Interviewer: A methionine juts from a helix at the site we are considering on a bacterial acyl carrier protein. The binder is a nanobody, numbered sequentially along its chain rather than by an antibody scheme.

Target: MQTIKQFFINIDRADIDENSKNLLSDDIIDSIDIMALVSEIEKYYKKPLDAKYIIAENFESFENIKKMIEQAMQ

Starting nanobody: EVQLVESGGGLVQPGRSLTLSCAASGFSSSPSPAGWYRQAPGKQRELVAAISSRYTDYADSVKGRFTISRDNAKNSIYLQMNSLRPEDTALYYCAAKATPSGRIFKYWGQGTQVTVSS

How do they meet?

Designer: All structures and binding effects here are computed, and none is measured. That methionine, target M35, lies against binder P33 in CDR1 and A50 and S52 in CDR2. Framework residues Y37 and L47 cover the target around D30 and I32, while K97 in CDR3 pairs with target D33. Each round is compared with the template, the best design so far.

Interviewer: Suppose R54Y, D57T and I104V are present. Does the nanobody become a poorer binder?

Designer: Yes, a far poorer one by prediction. In the template's CDR2, R54 forms a salt bridge with target E42 and a hydrogen bond to the L49 backbone, while D57 hydrogen-bonds to target S31. In CDR3, I104 rests against target I11 and E40. The variant has no reliable placement, so I cannot say which replacement does the harm.

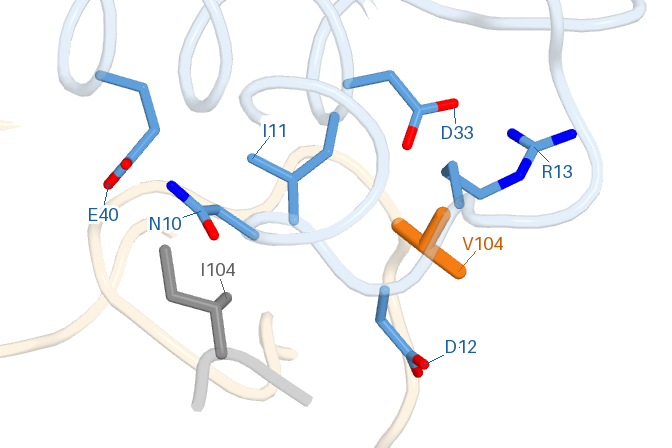
I104V is laid onto the template's pose, with the old side chain gray, the new one orange, and target residues including N10, I11 and E40 blue. The close-ups each come from a single predicted structure, whose polar contacts are dashed; the text counts only contacts that most of the models share.

Interviewer: Does Y55W make the binder stick better?

Designer: Yes, predicted binding improves greatly, and this becomes the template. The CDR2 tyrosine reaches only target I54, whereas tryptophan also lies against I34, M35 and V38. Its larger ring system probably buries more of this hydrophobic patch.

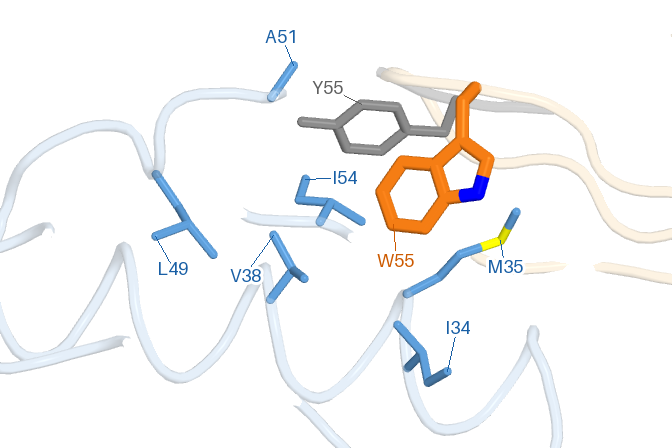
Y55W is shown with target I34, M35, V38 and I54.

Interviewer: Judge the D57G variant: does binding drop?

Designer: Yes, it is predicted to drop. Glycine gives up the hydrogen bond to target S31 and only grazes M35. The pose shifts: binder Y37 switches its hydrogen bond from target D30 to S31, and binder P33 leaves target M35 and A36. The aspartate seems to help hold the nanobody in register.

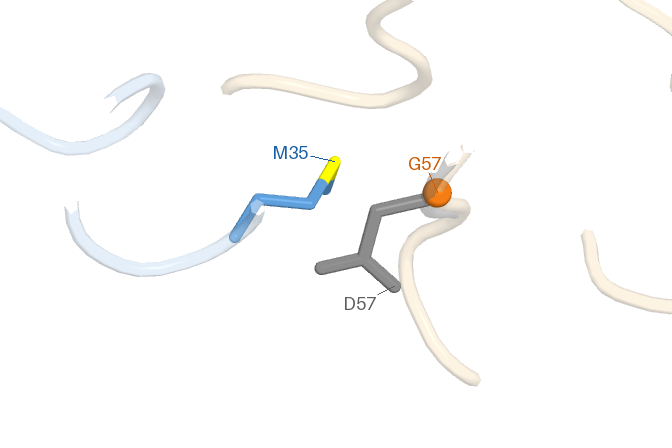
D57G is shown near target M35, with the old binder laid onto the new pose.

Interviewer: Is binding impaired by K106H?

Designer: No, it's preserved in the model. This CDR3 lysine only skims target D12, D30 and I32. Histidine makes a backbone hydrogen bond with D12, and binder R103 gains a salt bridge to the same residue. These bring no clear advantage, so the template keeps K106.

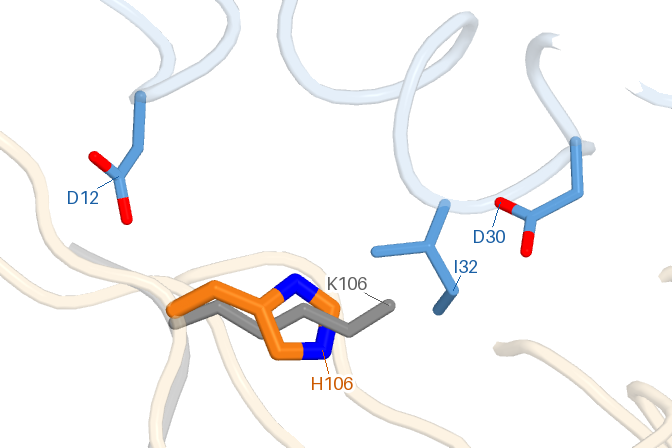
K106H is shown with target D12, D30 and I32.

Interviewer: Is binding lower or higher after R54T, I104T and F105Y?

Designer: Much lower, as predicted, with no trustworthy pose. Threonine at 54 cannot reproduce arginine's salt bridge to target E42, and at 104 it offers target I11 less hydrophobic surface. Binder F105, in CDR3, only brushes target D12 beforehand. Either threonine could be responsible, but the round isolates nothing.

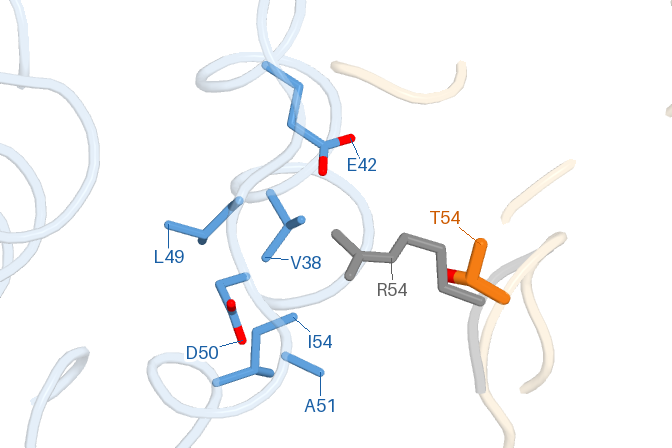
R54T is laid onto the template's pose beside target V38, E42 and L49.

Interviewer: Suppose it carries G35V, S52A and I104S. Is it a poorer binder?

Designer: Yes, it is expected to be far poorer, and no dependable complex emerges. In the template, G35 in CDR1 just reaches target I32, S52 meets target M35, and I104 meets target I11. Valine might crowd the interface, or the smaller side chains might leave gaps.

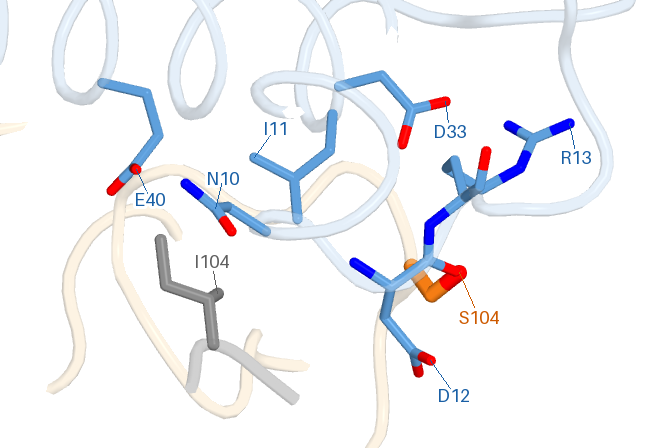
I104S is laid onto the template's pose near target N10, I11 and E40.

Interviewer: Does F105R help it stick?

Designer: Yes, it improves computed binding and joins the template. Arginine, like phenylalanine, makes only glancing contact with target D12, and binder I104 loses its backbone hydrogen bond to target N10. The contacts don't explain the gain, though a positive charge plausibly suits this acidic neighborhood.

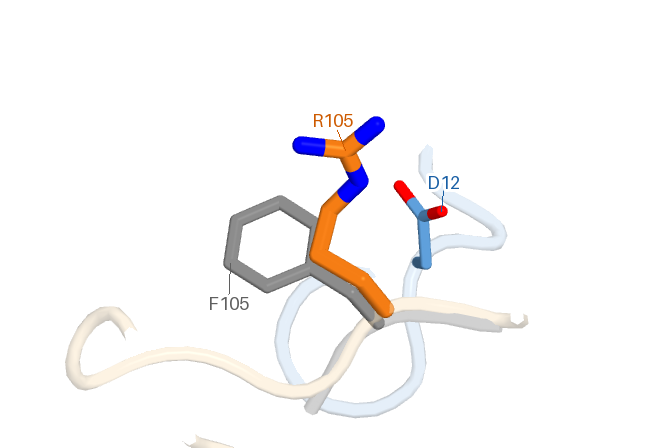
F105R is shown beside target D12.

Interviewer: Judge W55S, R103Y and R105K together: does binding drop?

Designer: Yes, the prediction drops steeply. Serine gives up tryptophan's spread over target I34, M35, V38 and I54, and scarcely reaches M35. Binder position 103 loses a faint contact with target I9, while 105 stays at the fringe of target D12. The uncovered hydrophobic patch is the likeliest cause, although the replacements come together.

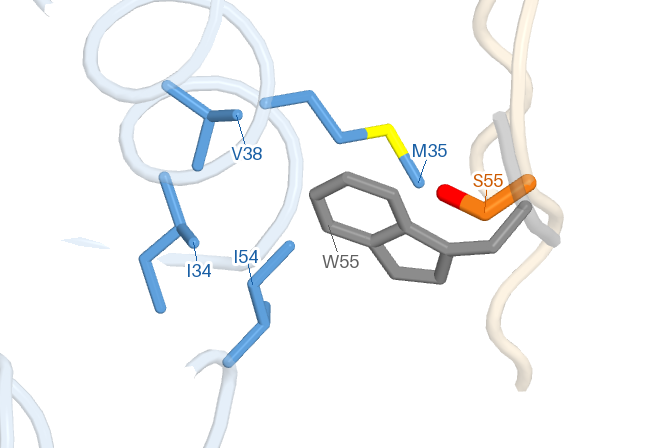
W55S is shown with target I34, M35, V38 and I54.

Interviewer: Is binding impaired by P31S, A34M and T99E?

Designer: Not at all; it's enhanced in the model, and all three enter the template. In CDR1, position 31 still has no stable target contact, and 34 still only grazes target I32. In CDR3, E99 now brushes target K43, a complementary charge, while binder K97 shifts its packing from target A36 to D33. These small changes neither explain the gain nor single out a replacement.

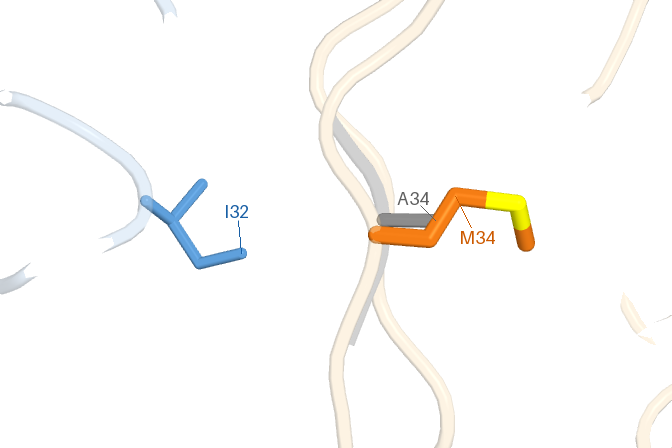
A34M is shown beside target I32.

Interviewer: Is binding lower or higher after P33F, S52V and R54Q?

Designer: Far lower by prediction, and the placement is uncertain. Binder P33 normally nestles against target I32, M35 and A36, with binder S52 also against M35, so bulkier residues may not fit. Glutamine also removes the charge that pairs with target E42. Any of these could contribute.

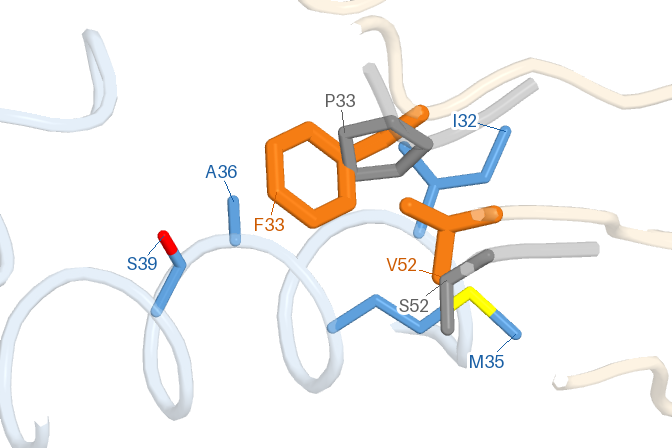
P33F and S52V are shown with target I32, M35, A36 and S39.

Interviewer: Suppose A50D is the only replacement. Does that make a poorer binder?

Designer: Yes, a much poorer one in the model, with no credible pose. The alanine's methyl group sits against target I32 and M35. Aspartate would probably have to shed its water there with no positive partner to compensate.

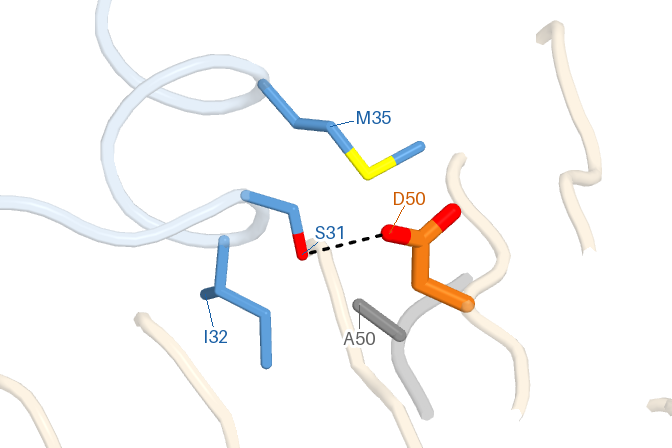
A50D is shown with target S31, I32 and M35.

Interviewer: Do I51V, K97R and R105Q make it stick better?

Designer: No, predicted binding is far worse. Binder position 51 stays marginal to target M35. R97 keeps lysine's salt bridge to target D33 and hydrogen bond to the I11 backbone, but brings its charge near target R13. In the current template, R105 forms a salt bridge with target D12, which glutamine loses. Repulsion and that loss may both matter, despite a new bridge from binder K106 to target D30.

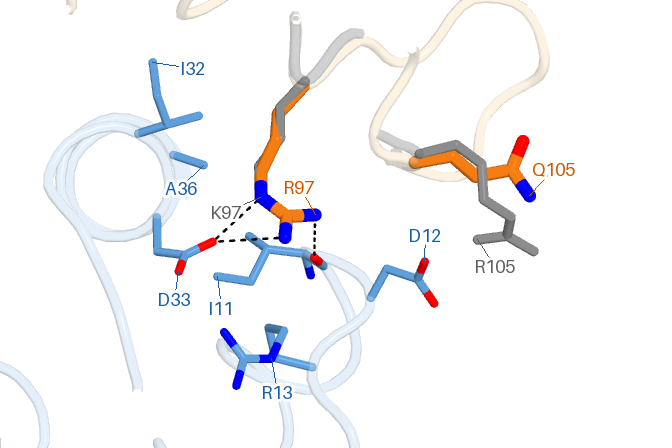
K97R and R105Q are shown with target I11, D12, R13 and D33.

Interviewer: Judge the variant with A50S, T56A and R105G: does binding drop?

Designer: Yes, computed binding drops. Serine still rests against target I32 and M35, and binder position 56 still hardly meets M35, but glycine loses the salt bridge to target D12. That loss, or a hydroxyl in hydrophobic surroundings, could account for it.

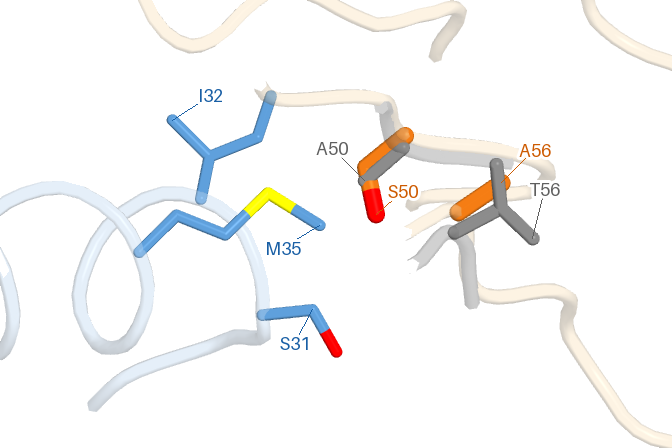
A50S and T56A are shown with target S31, I32 and M35.

Interviewer: Is binding impaired by A50R?

Designer: Yes, it is predicted to be severely impaired, without a settled pose. Alanine's place against target I32 and M35 now appears to reject either charge, and arginine is probably too long for it as well.

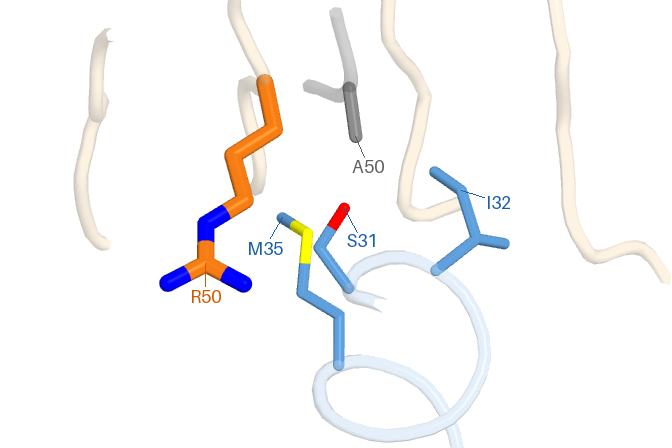
A50R is shown with target S31, I32 and M35.

Interviewer: Is binding lower or higher after I104V alone?

Designer: Neither; the prediction is essentially the same, and the template keeps isoleucine. Both side chains lie against target N10 and I11, although binder R105 loses its bridge to target D12 in the variant. So that bridge seems dispensable here. The result also points toward R54Y or D57T as the trouble in the first round, albeit on a different template.

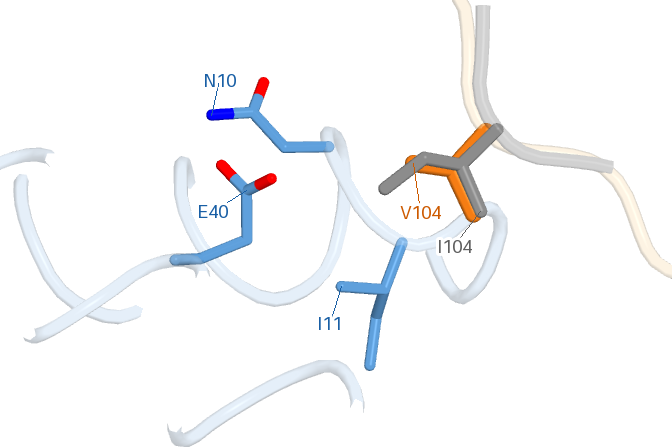
I104V is shown with target N10, I11 and E40.

Interviewer: Suppose W55I is present. Is this a poorer binder?

Designer: Yes, poorer as modelled. Isoleucine keeps contact with target M35 but loses I34, V38 and I54, and a new salt bridge from binder K106 to target D30 doesn't make up the difference. Being hydrophobic is apparently not enough without tryptophan's breadth.

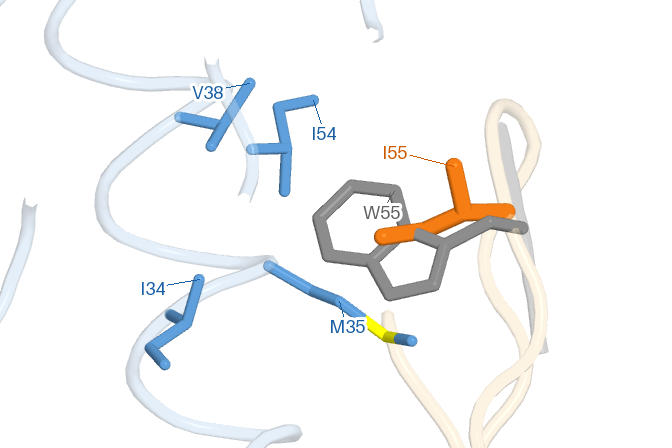
W55I is shown with target I34, M35, V38 and I54.

Interviewer: Do P33G, A50V and S52N make the binder stick better?

Designer: No, they make predicted binding worse. Glycine loses most of proline's contact with target I32, M35 and A36. Valine keeps I32 and M35 and adds target S31, and asparagine stays against M35. Meanwhile, binder Y37, L47 and W55 lose their packing against target I32, S31 and I34, respectively, which suggests a looser fit across the face.

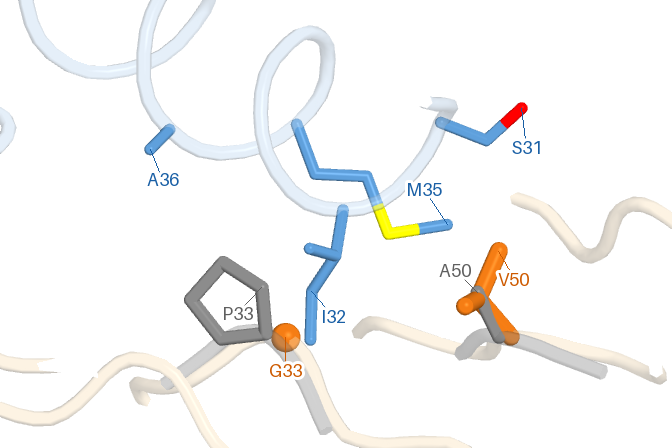
A50V and P33G are shown with target S31, I32, M35 and A36.

Interviewer: Which design ranks highest overall?

Designer: The one carrying P31S, A34M, Y55W, T99E and F105R. It is predicted to bind far better than the start, with a confidently modelled interface.

Its sequence: EVQLVESGGGLVQPGRSLTLSCAASGFSSSSSPMGWYRQAPGKQRELVAAISSRWTDYADSVKGRFTISRDNAKNSIYLQMNSLRPEDTALYYCAAKAEPSGRIRKYWGQGTQVTVSS

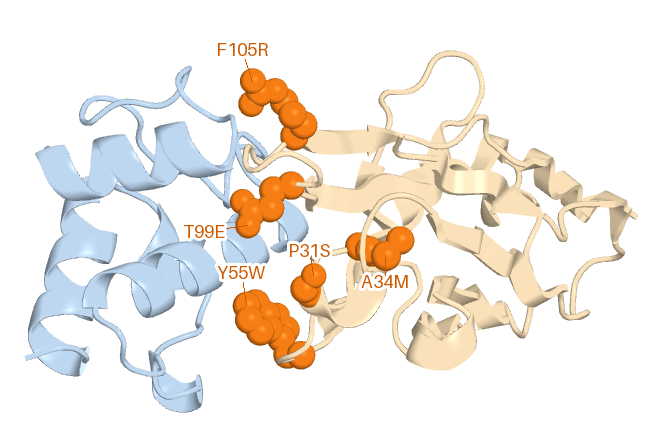
The whole final complex shows the target in pale blue and the binder in pale orange, with side chains that differ from the start as orange spheres.

Interviewer: So what does this target want from a binder?

Designer: The predictions favor a close hydrophobic fit around target I32 and M35. That means a broad aromatic ring at binder 55, where tryptophan does best, and a small, uncharged residue at 50, ideally alanine. Compact P33 and S52 complete the fit beside framework Y37 and L47, although 33 and 52 change only in combinations and the framework pair is never varied. At 104, either isoleucine or valine suits target N10 and I11.

Around that center, they favor matched polar partners: binder D57 for target S31, R54 for target E42, K97 for target D33, and arginine over phenylalanine at 105, near target D12. Single replacements support 57 and 105, while the case for 54 and 97 rests on contacts and combined changes. The predictions argue against a charge at 50, a smaller side chain at 55 and glycine at 57, and more tentatively against bringing positive charge close to target R13.